Mutating a minibinder against a bacterial DUF1330 domain-containing protein

The target is a DUF1330 domain-containing protein from bacteria.

Target sequence: MTSYLIGHITVKNDKLWQEYLTGVQESLIPFKSKIILRGPLVSVLTGKHEHNLVVVIEFHDQATLDNWYTSTKYQSLIPIRDKAADLVLMTY

Starting binder sequence: MKKLIAKKVVSELQEIKEDAESNPEESLSQLEDIIEELKRKGVGSKPAKAYIYDAILTVKIYIKHPKEYPDDAQATKKAAQEAMELLRQ

Here is the predicted structure of the unmutated complex.
């Protein structure tokens, strides 16, 4: 069953965010996974939403997503991530 | 004045849309110059700049990993188009 990581992001440091995302794209290669959506919030049609960027990554299944998230490569990017942005990451 | 800068950047982004796949290293250099100028001059909305950063990311990945991410040149073109549309407002 296909799984998705969804990130809602507010960038604090553009340079570090670029560095983080470059690393993320490279970390996904062994998992044959891809970012299928990214970009700025256009509008909120109803409710409240505090972030202004979105990223969606598609994985073959939840196990693949879990293996990617816990991989040494991705984990090494977390310090840069946390300096670069405030975000919520969730899986579906 | 800011309108003239935005018009210049729109023209440069149009060139990038046409050239990002065939000349991605030049396109990257142009995009980096564009974002620095927009920041320095206080031109462009936050979403417009976000699309320019997106174009920078995708063209860098295309240069480094063209076989793994062949579609990133198209992603660069799409991001450039989105930025152009916002800068025209």
């Amino acid at each position: 069953m296909t799984s998705y990581l969804i990130g809602h992001i507010t960038v604090k440091n553009d340079k570090l965010w670029q560095e983080y995302l470059t690393g993320v794209q490279e970390s996904l290669i062994p998992f044959k996974s891809k970012i299928i959506l990214r970009g700025p919030l256009v509008s909120v049609l109803t409710g409240k939403h505090e972030h202004n960027l979105v990223v969606v990554i598609e994985f073959h299944d939840q196990a693949t997503l879990d293996n990617w998230y816990t991989s040494t490569k991705y984990q090494s990017l977390i310090p840069i991530r946390d300096k670069a942005a405030d975000l919520v990451l969730m899986t579906y | 004045m800011k309108k003239l800068i935005a018009k210049k950047v729109v023209s440069e982004l149009q060139e990038i849309k046409e050239d990002a796949e065939s000349n991605p290293e030049e396109s990257l250099s142009q995009l980096e110059d564009i974002i620095e100028e927009l920041k320095r001059k206080g031109v462009g909305s936050k979403p417009a700049k976000a699309y320019i950063y997106d174009a920078i990311l995708t063209v860098k990945i295309y240069i480094k990993h063209p076989k793994e991410y062949p579609d990133d040149a198209q992603a660069t073109k799409k991001a450039a188009q989105e930025a152009m549309e916002l800068l025209r407002q």

All structures and binding outcomes described here are computed predictions, not measurements.

1. The first step is I61M, in helix 3 of the binder, where Ile61 rests against the target's Thr22 and Gln25. The mutation is predicted to be beneficial, and this design becomes the current lead. Met61 contacts target Gln25 and Glu26. Elsewhere the binder gains contacts with target Gln18, Gln25 and Lys34, while its Tyr53 loses a hydrogen bond to target Asp14. A longer, unbranched side chain probably adapts better to this helical stretch of the target.

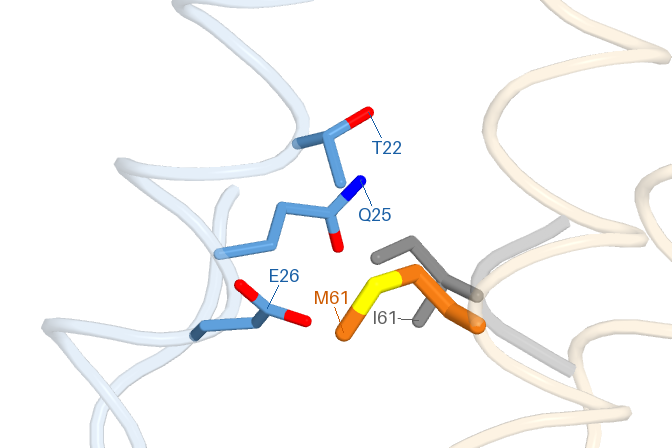
I61M beside target Thr22, Gln25 and Glu26, with the old side chain in gray, the new one in orange and target residues in blue. The close-ups each come from a single predicted structure, whose polar contacts are dashed; some don't hold up in repeat predictions, and the text doesn't count them.

2. M61E replaces the methionine lying against target Gln25 and Glu26 with glutamate. Predicted binding is much weaker, so Met61 stays. The calculation finds no reliable placement for the binder, leaving no new contacts to inspect. A likely cause is that a negative charge now sits near target Glu26, where there had been a nonpolar side chain.

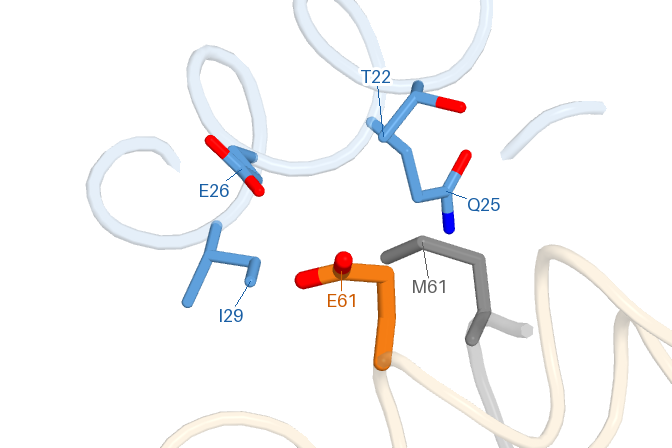
M61E with target Thr22, Gln25, Glu26 and Ile29.

3. K46F/E68Y introduces two aromatic rings. Binder Lys46, in helix 3, has no consistent partner on the target, while Glu68, in the following loop, touches target Ile29 and makes a backbone hydrogen bond with Lys34. The pair is strongly favored by the calculation, and both mutations join the current lead. Phe46 settles against target Pro40, Asn52 and Leu53, and Tyr68 preserves the glutamate's contacts. Binder Ala50 also reaches Pro40, and binder Tyr69 adds a hydrogen bond to target Gln25. Burying more nonpolar surface plausibly helps, but the gain cannot be assigned to either ring alone.

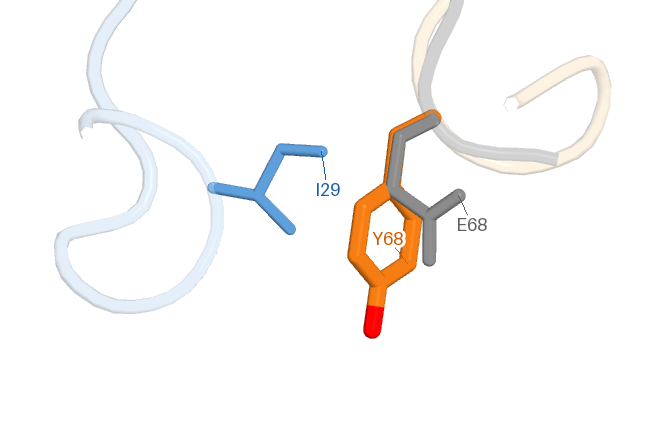
E68Y next to target Ile29.

4. P47L/L57S changes two helix 3 residues: Pro47, which touches target Pro40, and Leu57, which sits among target Leu21, Thr22, Gln25 and Arg38. Predicted affinity is far lower, and neither mutation is kept. No dependable model of the complex emerges. Serine is probably too small and polar to fill the leucine's place, although replacing the proline may also contribute.

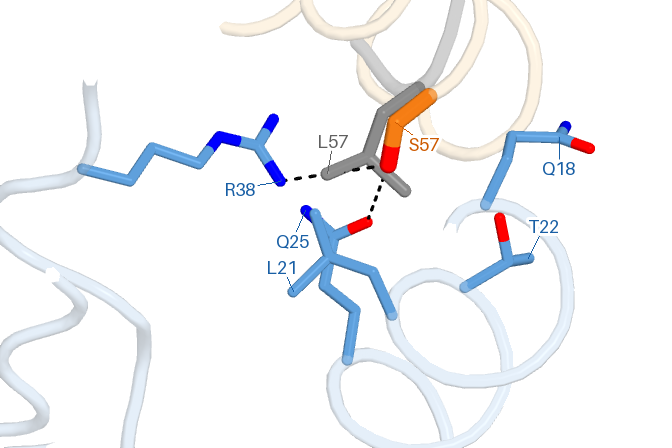
L57S among target Gln18, Leu21, Thr22, Gln25 and Arg38.

5. Next comes K39Q/Y69R. Lys39, in binder helix 2, only grazes target Asp14. The loop residue Tyr69 lies against target Gln25, Ile29 and Lys34, and hydrogen-bonds to both the backbone and side chain of Gln25. The combination is predicted to be deleterious and is dropped. Gln39 forms a hydrogen bond to Asp14, but Arg69 hardly reaches Gln25. Binder Asp54 and Leu57 also lose their packing against target Arg38, and binder Tyr68 its backbone bond with Lys34. Losing the tyrosine's interactions seems to outweigh the new bond.

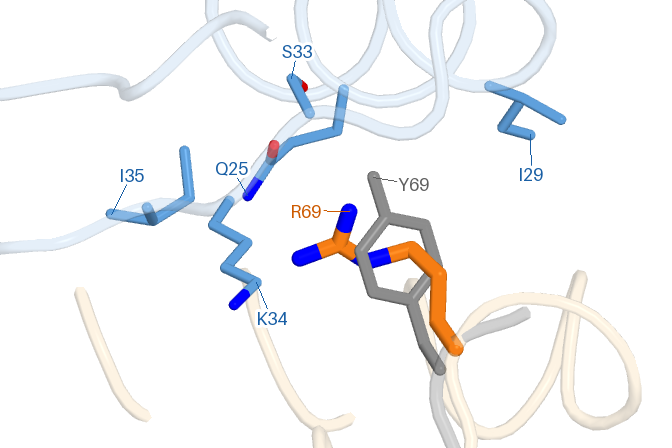
Y69R with target Gln25, Ile29, Ser33, Lys34 and Ile35.

6. M61T shortens binder Met61, which in the current lead contacts target Thr22 and Gln25. The calculation disfavors it, and methionine is retained. Thr61 touches only Gln25, and binder His65 loses its hydrogen bond to target Glu26. Like the original isoleucine, threonine branches close to the backbone and may lack the reach that suits this site.

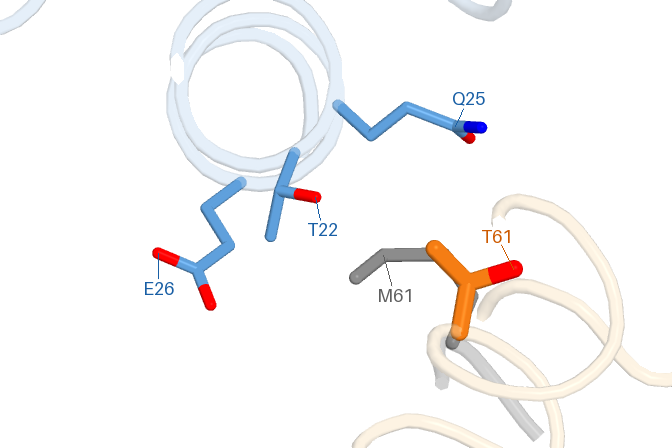
M61T alongside target Thr22, Gln25 and Glu26.

7. H65W enlarges a binder loop residue that leans on target Glu26 and Ile29 and hydrogen-bonds to Glu26. Predicted binding is weaker, so His65 stays. Trp65 touches the same residues but makes no hydrogen bond. This suggests that the histidine's polar interaction with the carboxylate is worth more than extra ring surface.

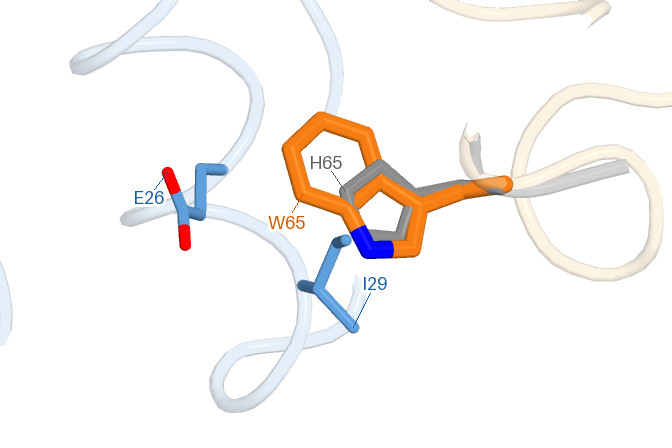
H65W near target Glu26 and Ile29.

8. F46E puts an acid in place of the binder ring that covers target Pro40, Asn52 and Leu53. It is predicted to be strongly deleterious and is not carried forward. In the new model Glu46 lies near target Asp14, a like charge, and binder Pro47, Ala50 and Tyr51 all come away from Pro40. A carboxylate probably suits this largely nonpolar patch poorly, and repulsion from Asp14 may add to the cost.

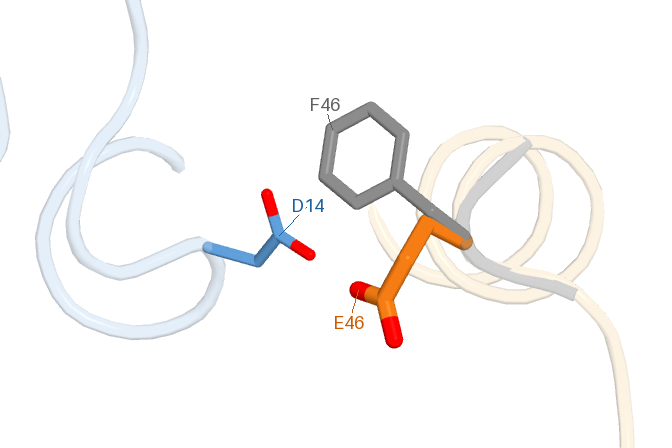
F46E and target Asp14, with the previous binder superimposed on the new pose.

9. K60Y alters a helix 3 lysine that only brushes target Thr22. Predicted affinity is much lower, leaving the current lead unchanged. Tyr60 makes fuller contact with Thr22, and no interaction is lost elsewhere, so the contacts do not explain the result. Removing a positive charge or adding bulk could matter, but both ideas are conjecture.

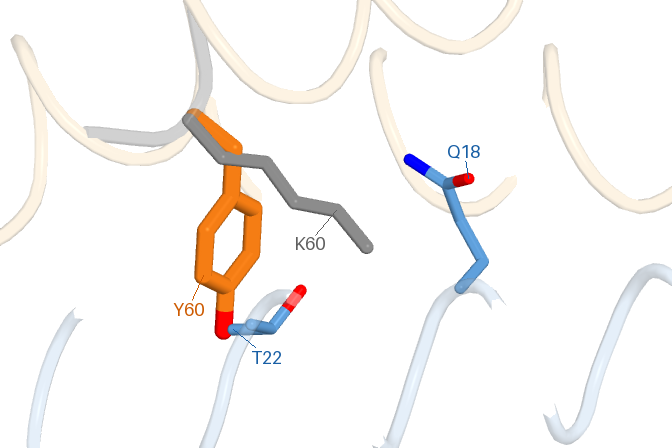
K60Y with target Gln18 and Thr22.

10. K39N/Y69Q places amides at binder Lys39, in marginal contact with target Asp14, and binder Tyr69, which bonds to target Gln25 and lies against Gln25, Ile29 and Lys34. The pair is disfavored by the calculation and set aside. Asn39 remains marginal, and Gln69 has no lasting contact with the target. As in step 5, packing against target Arg38 and the backbone bond between binder Tyr68 and Lys34 disappear. The shared pattern suggests that Tyr69 steadies the surrounding interface, though position 39 changes both times.

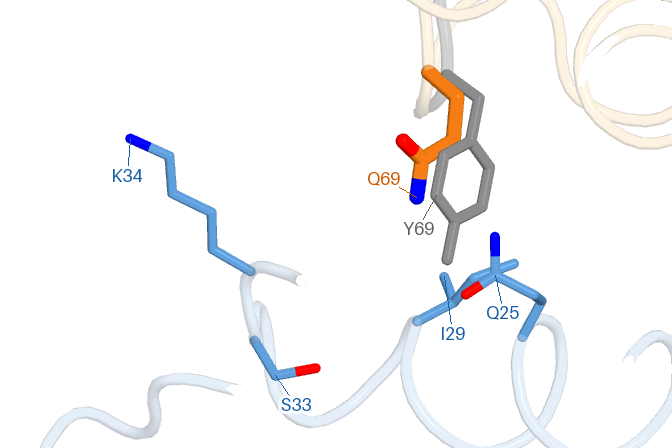
Y69Q beside target Gln25, Ile29, Ser33 and Lys34.

11. A50S/M61N makes two helix 3 positions polar: Ala50, against target Pro40, and Met61, against target Thr22 and Gln25. Predicted binding is weaker, and the current lead stands. Ser50 only skims target Arg38, Pro40 and Leu53. Asn61 hydrogen-bonds to Gln25 and binder Lys64 gains packing with target Glu26, but binder Tyr69 loses its packing and side-chain bond with Gln25. The asparagine may simply compete with the tyrosine, although the serine could share the blame.

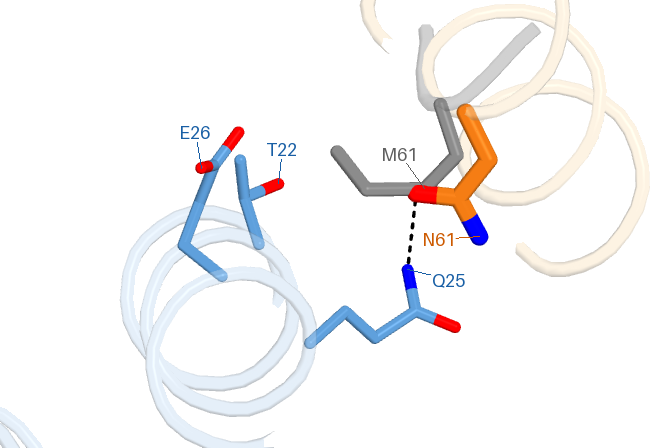
M61N with target Thr22, Gln25 and Glu26.

12. L57I swaps in an isomer of the binder leucine that contacts target Leu21, Thr22, Gln25 and Arg38. The mutation is predicted to be deleterious, so leucine stays. Ile57 holds on to Leu21 and Arg38 and picks up target Gln18, but gives up Thr22 and Gln25. Size and hydrophobicity hardly change, so the position of the branch is the likely cause.

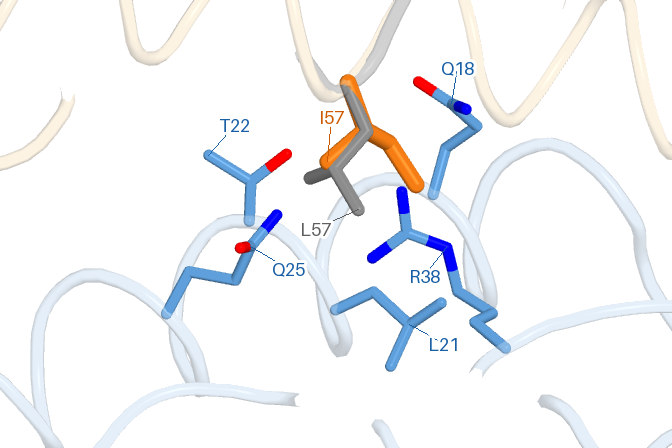
L57I surrounded by target Gln18, Leu21, Thr22, Gln25 and Arg38.

13. L57Y tries an aromatic ring in the same space between target Leu21, Thr22, Gln25 and Arg38. The calculation strongly disfavors it, and it is discarded. Tyr57 hydrogen-bonds to Gln25 and touches Gln25 and Arg38, but leaves Leu21 and Thr22. Backbone hydrogen bonds linking binder Tyr53 to target Gln18 and binder Tyr68 to target Lys34 also go. The ring is probably too bulky to sit where leucine does.

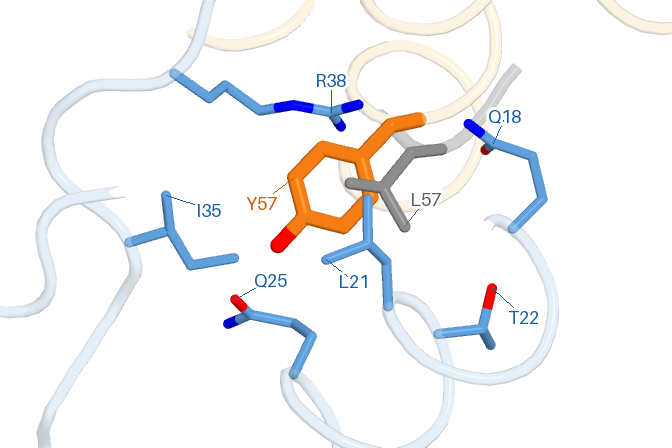
L57Y with target Gln18, Leu21, Thr22, Gln25, Ile35 and Arg38.

14. F46S/L57V shrinks both binder Phe46, on target Pro40, Asn52 and Leu53, and binder Leu57, on target Leu21, Thr22, Gln25 and Arg38. The change is predicted to be about neutral, and the current lead is kept. Ser46 has no stable target contact, and binder Pro47, Ala50 and Tyr51 leave Pro40. Val57 touches target Gln18 and Leu21, while binder Tyr53 gains target Lys15. The contacts do not explain why such losses cost so little. The result does caution against treating Phe46 as essential, and hints that charge contributes to the penalty in step 8.

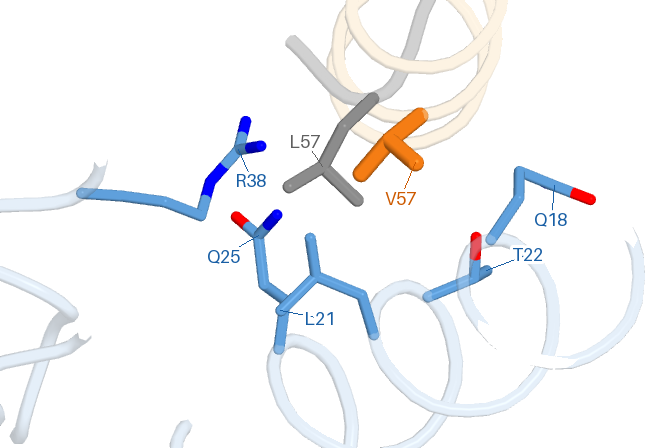
L57V among target Gln18, Leu21, Thr22, Gln25 and Arg38.

15. D54N/L57R changes neighbors on helix 3. Binder Asp54 lies against target Arg38 and forms a salt bridge with it, while Leu57 touches that arginine along with target Leu21, Thr22 and Gln25. Predicted affinity is far lower, and the pair is rejected. The binder cannot be placed with any certainty. Plausibly, Arg57 brings a positive charge into a partly nonpolar site beside Arg38 just as the balancing acid is removed.

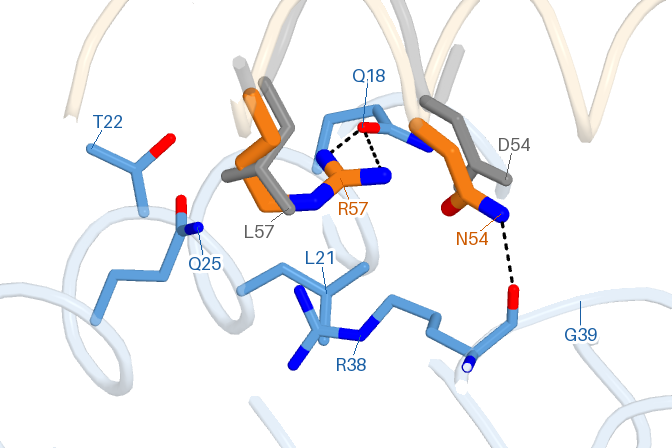
L57R and D54N with target Gln18, Leu21, Thr22, Gln25, Arg38 and Gly39.

16. D54N/A75K again replaces the binder aspartate paired with target Arg38, this time together with Ala75, a helix 4 residue with no regular target contact. Predicted binding is stronger, and both mutations enter the current lead. Asn54 still lies against Arg38 and now hydrogen-bonds to its backbone, while Lys75 just grazes target Ile35. Binder Tyr53 loses its backbone bond with target Gln18, and binder Tyr69 its bond to the side chain of target Gln25. The new backbone bond or the more positive overall charge may be responsible, but neither mutation is tested alone. The salt bridge appears dispensable, which points to Arg57 as the main problem in step 15.

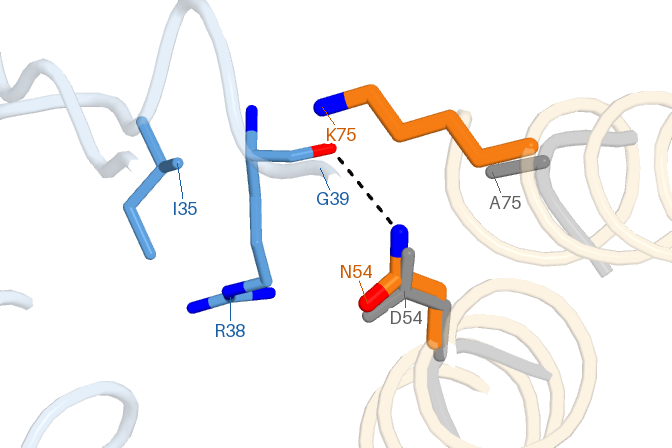
D54N and A75K with target Ile35, Arg38 and Gly39.

17. Y53F/Y68F removes two hydroxyl groups from the binder. Tyr53, in helix 3, contacts target Asp14 and Gln18 and, in the current lead, hydrogen-bonds to Asp14. Tyr68 rests on target Ile29. The pair is predicted to be strongly deleterious, so both tyrosines stay. Phe53 keeps its packing and gains a backbone bond with Gln18, but loses the bond to Asp14. Phe68 touches target Ile29, Lys32 and Lys34, with a backbone bond to Lys34. The missing Asp14 bond may contribute, yet step 1 loses it and is still favored, so the contacts do not fully account for the drop.

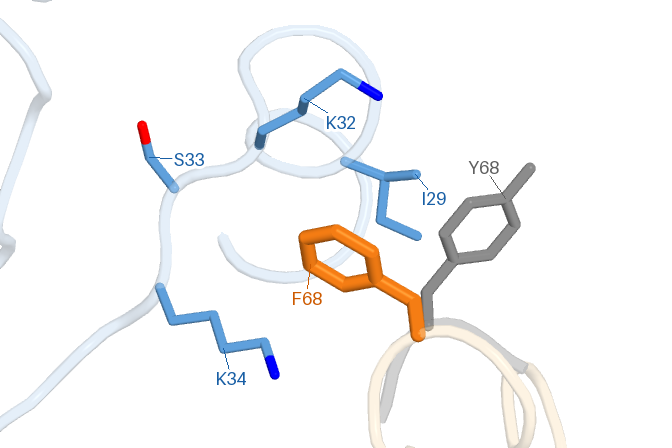
Y68F beside target Ile29, Lys32, Ser33 and Lys34.

The best design overall is the one from step 16. It carries K46F/D54N/I61M/E68Y/A75K, its predicted binding is much stronger than that of the starting design, and its interface is modelled with confidence.

Final binder sequence: MKKLIAKKVVSELQEIKEDAESNPEESLSQLEDIIEELKRKGVGSFPAKAYIYNAILTVKMYIKHPKYYPDDAQKTKKAAQEAMELLRQ

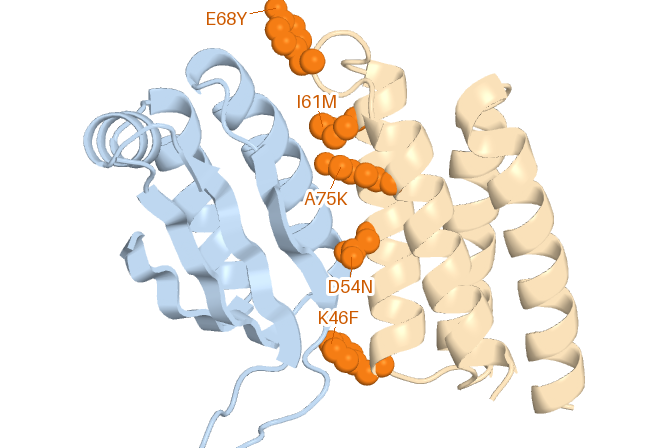
The whole final complex, with the target in pale blue, the binder in pale orange and side chains that differ from the start as orange spheres.

The predictions favor an interface carried by binder helix 3 and the loop after it. At its center they prefer medium-sized nonpolar side chains that do not branch next to the backbone: leucine at 57, against target Leu21, Gln25 and Arg38, and methionine at 61, against target Thr22 and Gln25. At one end, binder Phe46, Pro47, Ala50 and Tyr51 cover target Pro40, although one variant gives up that patch at little predicted cost. At the other, the binder rings of His65, Tyr68 and Tyr69 gather around target Ile29.

Around this packing, the favored design matches the target's polar groups. Binder Lys39 and Tyr53 engage target Asp14, binder Lys64 and His65 engage target Glu26, and binder Asn54 and Tyr69 hydrogen-bond to the target backbone at Arg38 and Gln25, respectively. Position 54 need not be acidic, at least when Lys75 accompanies it.

The calculations argue against glutamate at binder positions 46 or 61, threonine at 61, isoleucine or tyrosine at 57, tyrosine at 60 and tryptophan at 65. Paired mutations also warn, less directly, against serine or arginine at 57, replacing Tyr69, and removing the hydroxyls of Tyr53 and Tyr68 together. Several disfavored variants gain a hydrogen bond, so weigh any new bond against the packing and polar contacts it displaces.